# Side-chain swaps in a minibinder against a Legionella hemerythrin domain protein

The starting design is an 88-residue helical minibinder that sets its first two helices against a largely helical surface of a hemerythrin domain-containing protein from Legionella. All structures and binding effects described here come from prediction rather than measurement.

Target sequence, which may be one domain of the protein: MDIYDYLKKDHRKVSDLFKQFADAKTHERKKEIIDFLAQELLVHARSEQDTFYKLLESFNESKEEVLHGRKEHQDIEKQLKEVMNSMDSMADLEKKVQKLKEIVEHHVDEEESEIFDQAKDVLSEEDAYMIKEQMHDRKVQYYQNINI

Starting binder sequence: DSEYIARRLFLYELYDLVFDYKDEVLEAAKEAGDEEKAAEAKAFGAFLTDQIFDAFRKLKERYQARGGDDDEFDDFIISFFDFLENNQ

Folding the sequences together gives this model.
Amino acid sequence: MDIYDYLKKDHRKVSDLFKQFADAKTHERKKEIIDFLAQELLVHARSEQDTFYKLLESFNESKEEVLHGRKEHQDIEKQLKEVMNSMDSMADLEKKVQKLKEIVEHHVDEEESEIFDQAKDVLSEEDAYMIKEQMHDRKVQYYQNINI
Amino acid sequence: DSEYIARRLFLYELYDLVFDYKDEVLEAAKEAGDEEKAAEAKAFGAFLTDQIFDAFRKLKERYQARGGDDDEFDDFIISFFDFLENNQ
Repeated sequence: MDIYDYLKKDHRKVSDLFKQFADAKTHERKKEIIDFLAQELLVHARSEQDTFYKLLESFNESKEEVLHGRKEHQDIEKQLKEVMNSMDSMADLEKKVQKLKEIVEHHVDEEESEIFDQAKDVLSEEDAYMIKEQMHDRKVQYYQNINI
Repeated sequence: DSEYIARRLFLYELYDLVFDYKDEVLEAAKEAGDEEKAAEAKAFGAFLTDQIFDAFRKLKERYQARGGDDDEFDDFIISFFDFLENNQ
């Protein structure tokens, strides 16, 4: 599995968790799902920034799109804080999660089109396998230490 | 806080197994154009994920019903997954 398939799989996990949040029938279950989703999003974003984005920043061709992607990661983290501050109201939680979903989906769409296209222009297939392994290792480290 | 970490570790390990199975079946069904099998995979994945969330809560409730301490249970879950990670 290369970095592109790895990232797409992560994005499908996030999409699955948003759907499970929407389908959950109780406030308690919605809170359980969003706690898990928040950790998945933070670990994904930070491990990606430390590895895939850091590598792409070294190329003039991809540097500006990666900076945009980093800004979108900041917007995601900011909205996650809004979500975590709204856990006691089901209506507020649902509203904040819907906004989070929109921000995440916009980011995913841009990453899987623009960033991937630019990455494929500057990275070899060997690079794509190597950077996936680095990102996976960083994710493992973050799962042990990340706090929201 | 220890309950949050214990719940996350439990969910992370089991959710990934269920998601990987469901995602593989779902992607194969989409390639074959089999909409019924795709819907079944989504529904079964959602059912199993819901059971995983319930399992952690029910295990803690059963431990408490036997006189167990909440903090001891959470520490046990954390220690168990640390053991699994270090003994792979």

On binder helix 1, Y15 lies against target K13, L17 and F36, with binder F19 alongside. Binder D16, D20 and D23 form salt bridges with target K13, K9 and R12, respectively, while binder R8 and Y12 reach target Y143. On helix 2, binder F53 meets target R29, E32 and I33, and binder D50, D54 and R57 form salt bridges nearby. Each trial makes one swap in the current lead, the best design so far.

## Aromatic side chains of helices 1 and 2

Y15R, in binder helix 1, is predicted to be severely damaging. The tyrosine rests against target K13, L17 and F36 and hydrogen-bonds to target D16, whereas the arginine variant has no reliable docked arrangement. Arginine could in principle pair with that aspartate, but it probably cannot replace the ring against the nonpolar side chains.

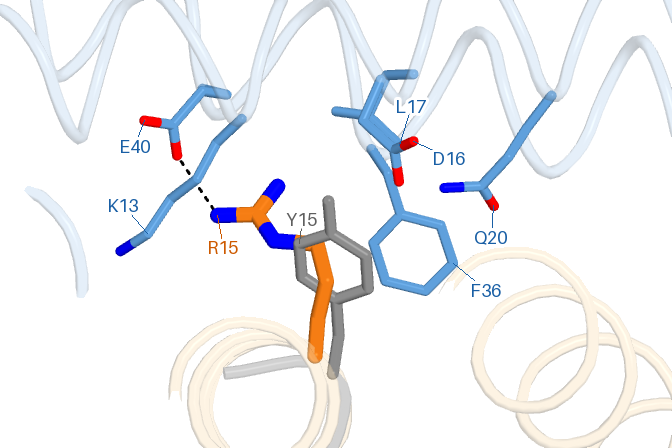
Y15R is shown with the old side chain in gray, the new one in orange, and target K13, D16, L17, Q20, F36 and E40 in blue. The close-ups each come from a single predicted structure, whose polar contacts are dashed; the text goes by what most predictions agree on, which may be fewer bonds.

On helix 2, F53K is computed to be strongly unfavorable. The phenylalanine contacts target R29, E32 and I33; with lysine, the binder cannot be placed with confidence. A likely cause is the exchange of a broad nonpolar surface for a positive charge near target R29.

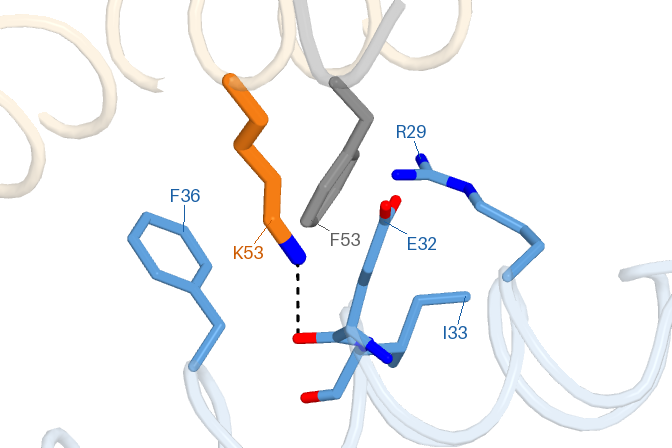
F53K is shown with target R29, E32, I33 and F36.

The helix 1 swap F19R is predicted to impair binding sharply. The original ring lies across target K9, R12, K13 and D16, and the variant yields no dependable complex. Lysine and arginine have hydrocarbon stems that can support a ring, while their charged tips would plausibly repel an incoming arginine.

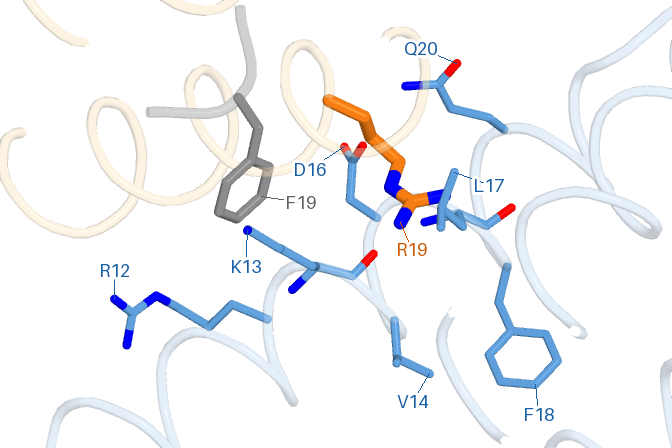
F19R, laid onto the earlier design's pose, appears with target residues including R12, K13, D16 and L17.

Y12F, also on helix 1, is predicted to be advantageous. Tyrosine packs only against target Y143, but phenylalanine also reaches target F36, Q39 and E40, suggesting that the ring settles more fully without its hydroxyl. Elsewhere, binder I5, L9 and D50 gain packing against target Q144, Y143 and R29, respectively. Binder Y4 loses its hydrogen bond to target Q39, and binder R8 and L11 lose their packing against target Q39 and F36. The Y12F design becomes the current lead.

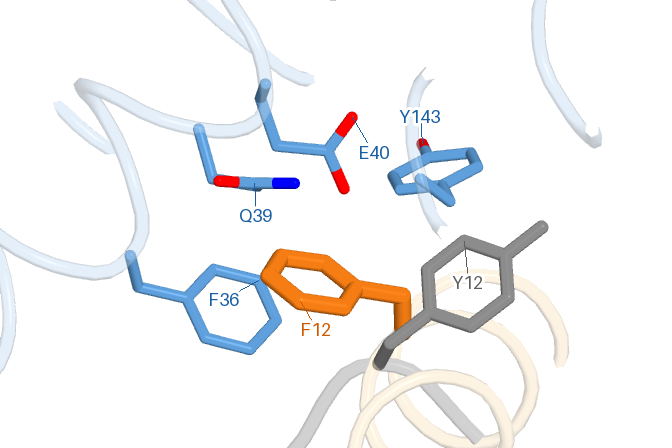
Y12F is shown among target F36, Q39, E40 and Y143.

## Polar positions on helices 3 and 1

S79D is predicted to be tolerated, with essentially no change from the current lead. Neither serine nor aspartate makes a lasting target contact from this helix 3 position, which fits the neutral result. The swap is not kept.

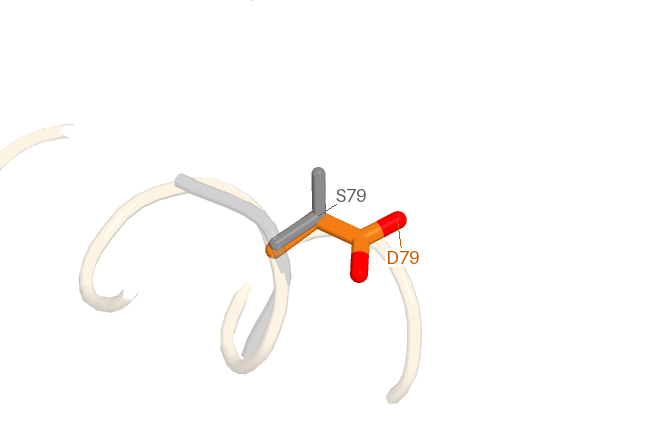
S79D is shown with no target residue close enough to draw.

Near the start of helix 1, R8S is computed to be unfavorable. Arginine hydrogen-bonds to target Q39, whereas serine holds no persistent contact, presumably because it is too short. A new backbone hydrogen bond between binder D50 and target R29 apparently does not compensate.

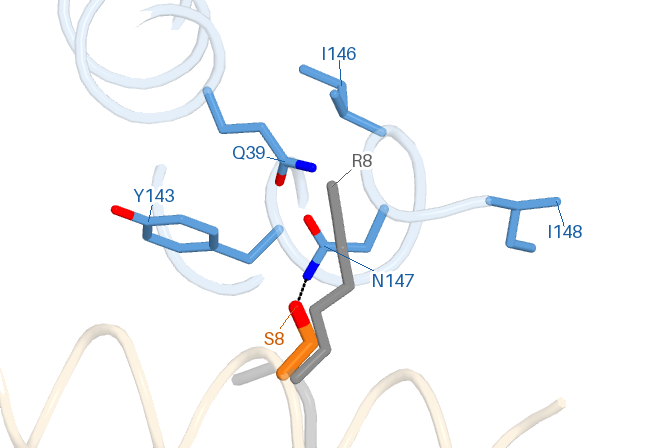
R8S is shown with target Q39, Y143, I146, N147 and I148.

D23N, farther along helix 1, leaves predicted binding about the same and is not carried forward. The neutral amide gives up the salt bridge to target R12, while binder R8 gains a hydrogen bond to the backbone of target Y143. Either the bridge contributes little or the two changes offset each other.

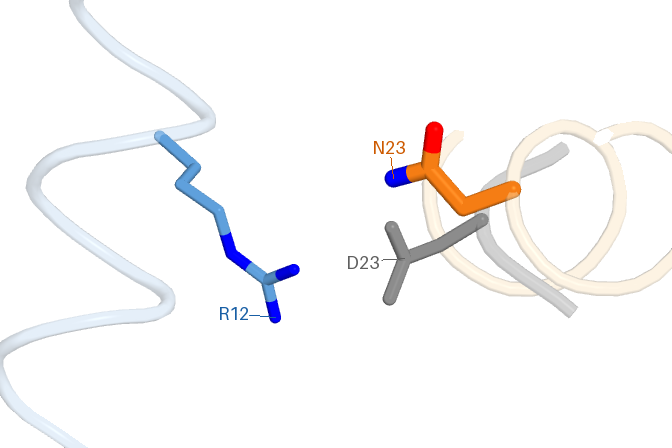
D23N is shown beside target R12.

The binder swap D16Y is predicted to be highly damaging. In the current lead, this helix 1 aspartate pairs with both K9 and K13 of the target; with tyrosine, the binding arrangement becomes uncertain. Losing the negative charge beside two lysines is a plausible cause, although the added bulk may also matter.

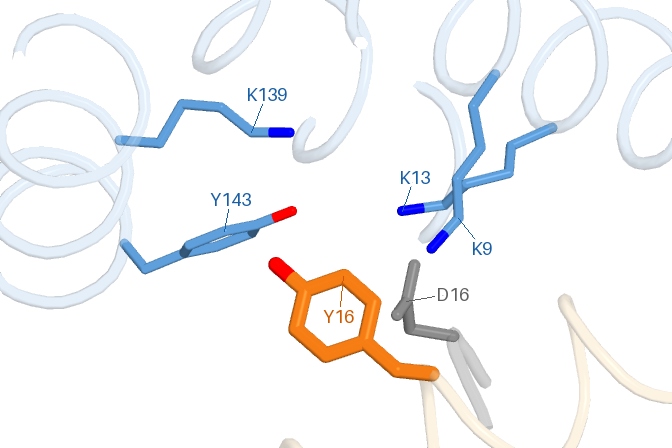
D16Y, laid onto the earlier design's pose, appears with target K9, K13, K139 and Y143.

## The surface around target L17 and F36

Y15L is computed to be strongly unfavorable. The swap removes the ring that contacts target K13, L17 and F36, together with the hydrogen bond to target D16, and no trustworthy complex emerges. Since leucine is nonpolar, hydrophobic character alone seems insufficient here, and the reach or flat shape of tyrosine probably matters.

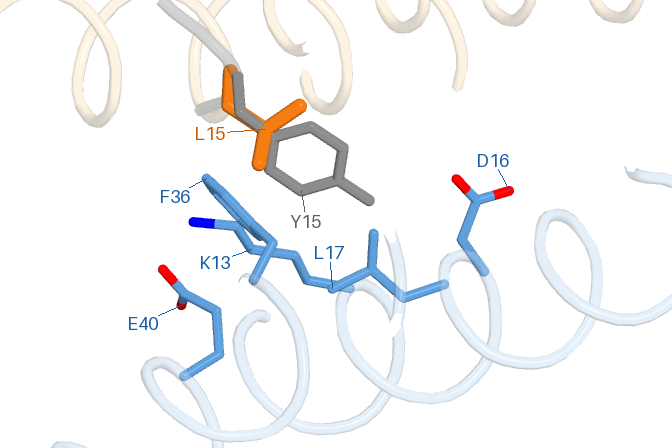
Y15L is shown with target K13, D16, L17, F36 and E40.

F53E is predicted to impair binding severely. In the current lead, the phenylalanine nestles among target L17, Q20, R29, I33 and F36, but the glutamate variant cannot be docked reliably. Both charge signs now fare poorly at this position, which points to a need for nonpolar packing.

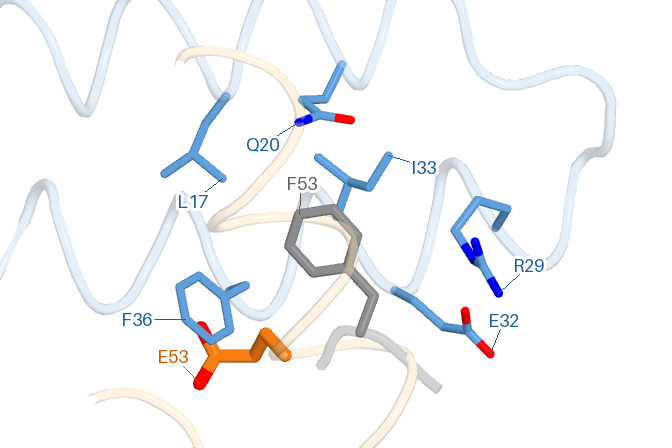
F53E, laid onto the earlier design's pose, appears with target L17, Q20, R29, E32, I33 and F36.

## The flanks of helices 2 and 1

On helix 2, K60L is computed to be unfavorable. Lysine donates a hydrogen bond to the backbone of target I148, at the end of the target chain. A leucine side chain cannot make that bond and finds no stable alternative contact. Binder D50 also stops packing against target R29, so both losses may contribute.

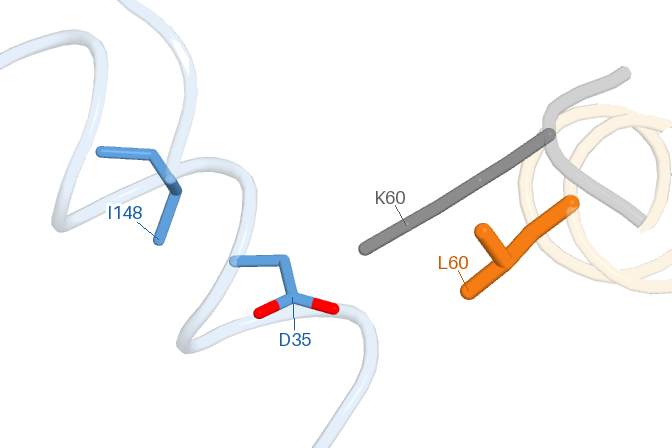
K60L is shown with target D35 and I148.

L17E, in binder helix 1, is predicted to be tolerated but brings no gain. Neither side chain engages the target consistently. Binder D50 again loses its packing against target R29, suggesting that this loss alone costs little. The current lead still carries only Y12F.

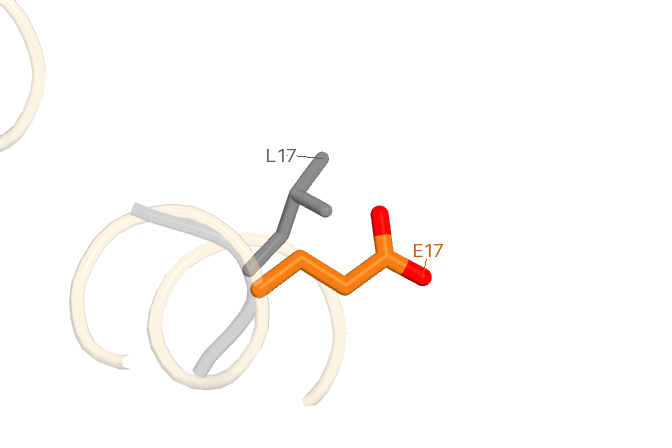
Binder L17E is shown with no target residue near enough to draw.

The helix 2 swap D50N is predicted to improve binding. Aspartate both packs against target R29 and forms a salt bridge with it, and asparagine keeps only the packing. Elsewhere, binder R8 gains a hydrogen bond to the backbone of target Y143, and binder Y63 comes to rest against target I146. The local contacts do not explain the benefit, though a small shift in how the binder sits might. D50N joins Y12F in the current lead.

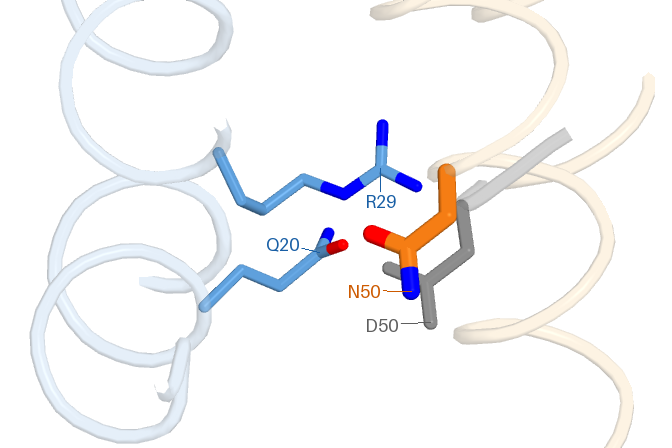
D50N is shown with target Q20 and R29.

Back on helix 1, D23E is computed to be neutral and is not adopted. Glutamate preserves the salt bridge to target R12 despite its extra methylene. Together with D23N, this suggests that the position is fairly indifferent to modest changes in length or charge.

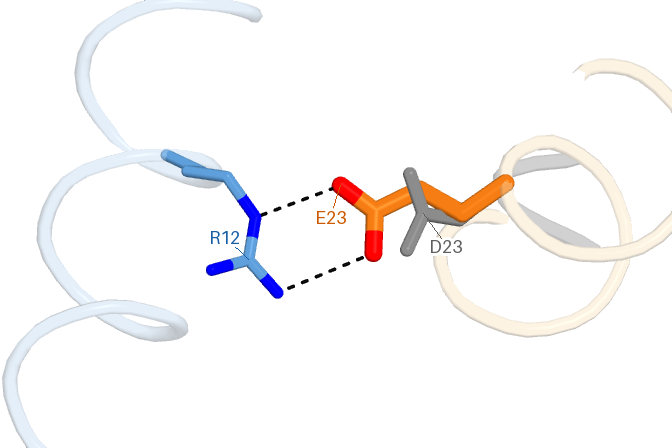
D23E is shown beside target R12.

R57W, on helix 2, is predicted to be severely damaging. In the current lead, arginine forms salt bridges with target E28 and E32 and lies along the latter; tryptophan makes no sustained contact. Binder D54 gains a salt bridge to target R29, but binder T49 loses its hydrogen bond to target Q20, and binder Y4 and I52 lose their packing against target I146 and F36. The arginine may therefore help hold the wider interface in register.

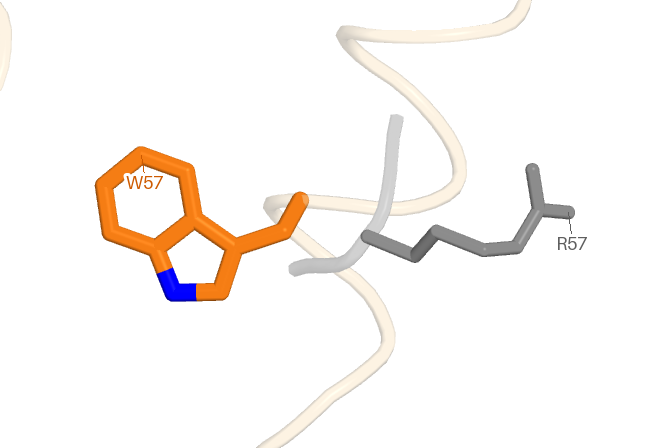
R57W is shown with the old binder laid onto the new pose and no target residue close enough to draw.

N50Y is computed to be strongly unfavorable. Tyrosine retains the asparagine's contact with target R29 and adds target I33, while binder L9 picks up target V140. However, binder Y4 and Y63 both lose contact with target I146. The larger side chain may shift the binder, gaining local packing at the expense of the distant loop.

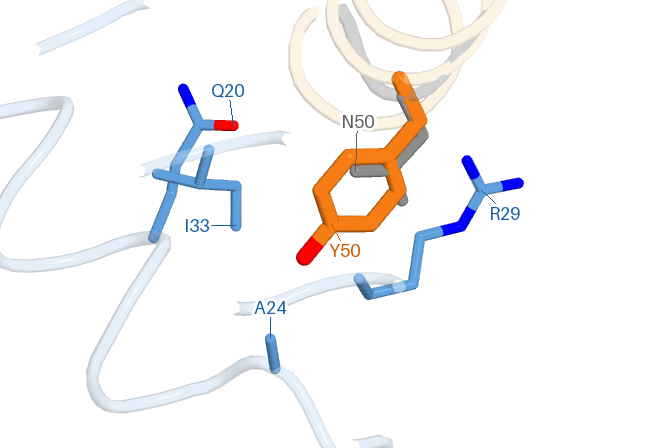
N50Y is shown with target Q20, A24, R29 and I33.

## Helix 1 opposite target K13

The binder swap D16G is predicted to impair binding greatly. In the current lead, the aspartate pairs with target K13 while lying near the like-charged target E40. Glycine removes both the attraction and the possible repulsion, and no credible docking results. As tyrosine also fares badly here, the acid itself probably matters, and glycine may additionally destabilize the helix.

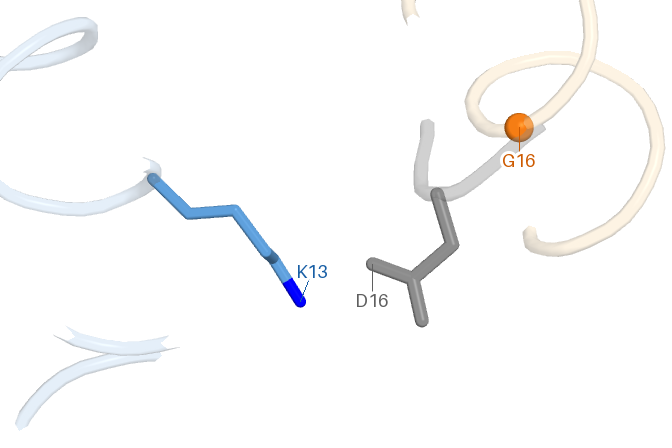
D16G, laid onto the earlier design's pose, appears with target K13.

For F19E, the computed effect is highly unfavorable. The ring covering target K9, R12, K13 and D16 is gone, and the binder's placement becomes unreliable. Glutamate might seem suited to this mostly basic patch, but its result resembles that of arginine, implying that the site rewards packing more than charge pairing.

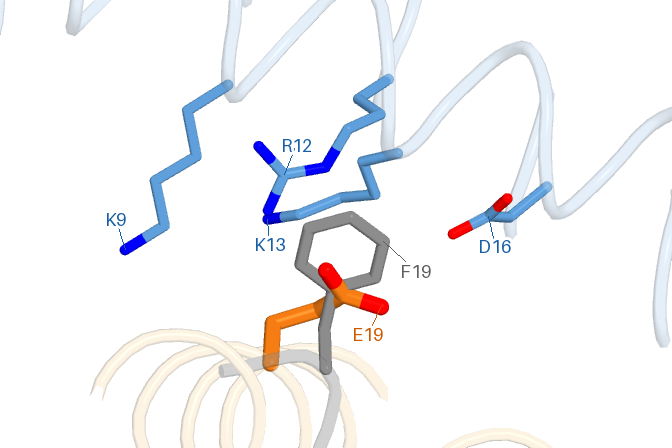
F19E is shown with target K9, R12, K13 and D16.

Y15E is predicted to be severely damaging. In the current lead, tyrosine still lies against target K13, L17 and F36, now without its hydrogen bond to target D16. Glutamate, like arginine and leucine, gives no well-defined complex. Loss of the aromatic packing is the simplest explanation that covers all three.

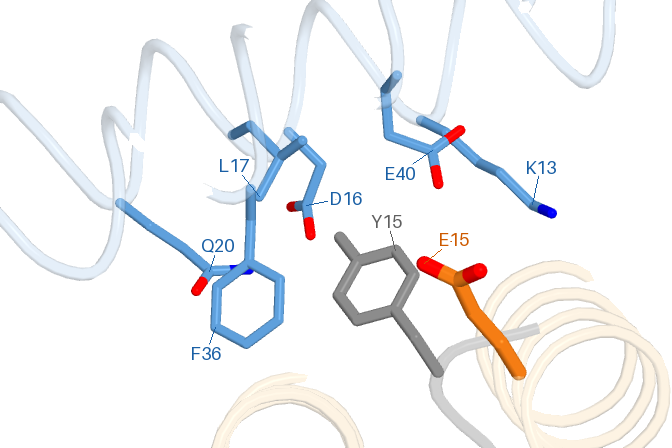
Y15E is shown with target K13, D16, L17, Q20, F36 and E40.

## The interface as a whole

The best design carries Y12F and D50N, and its predicted binding is far better than that of the starting design, with a confidently modelled interface.

Final binder sequence: DSEYIARRLFLFELYDLVFDYKDEVLEAAKEAGDEEKAAEAKAFGAFLTNQIFDAFRKLKERYQARGGDDDEFDDFIISFFDFLENNQ

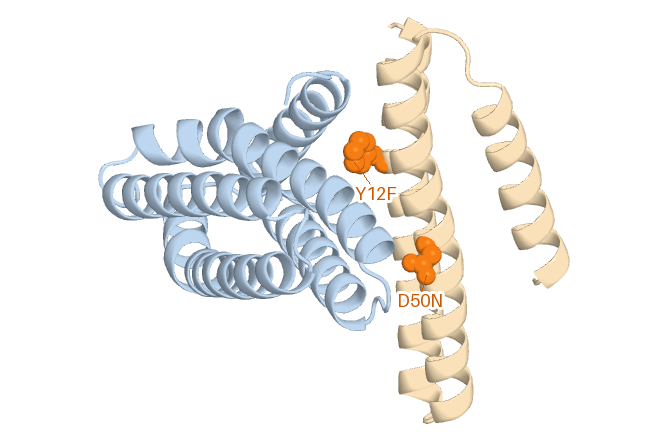
The whole final complex shows the target in pale blue, the binder in pale orange, and the side chains that differ from the start as orange spheres.

The predictions favor a binder built around aromatic side chains. Binder F12, Y15 and F53 gather around target F36, while binder F19 covers the neighboring basic patch. Phenylalanine is preferred to tyrosine at binder position 12, and asparagine to either aspartate or tyrosine at position 50.

Around this core, the predictions favor an acid at binder position 16 facing target K13, and arginine at position 57 facing target E28 and E32. Long hydrogen-bond donors at binder positions 8 and 60, reaching toward target Q39 and the end of the target chain, also appear useful. Binder positions 17, 23 and 79 accept the swaps tried without benefit. The changes to avoid, on these predictions, are charges in place of the rings at binder positions 15, 19 and 53, leucine at 15, a bulky ring at 50, and removal of the charged side chains at 8, 16, 57 and 60.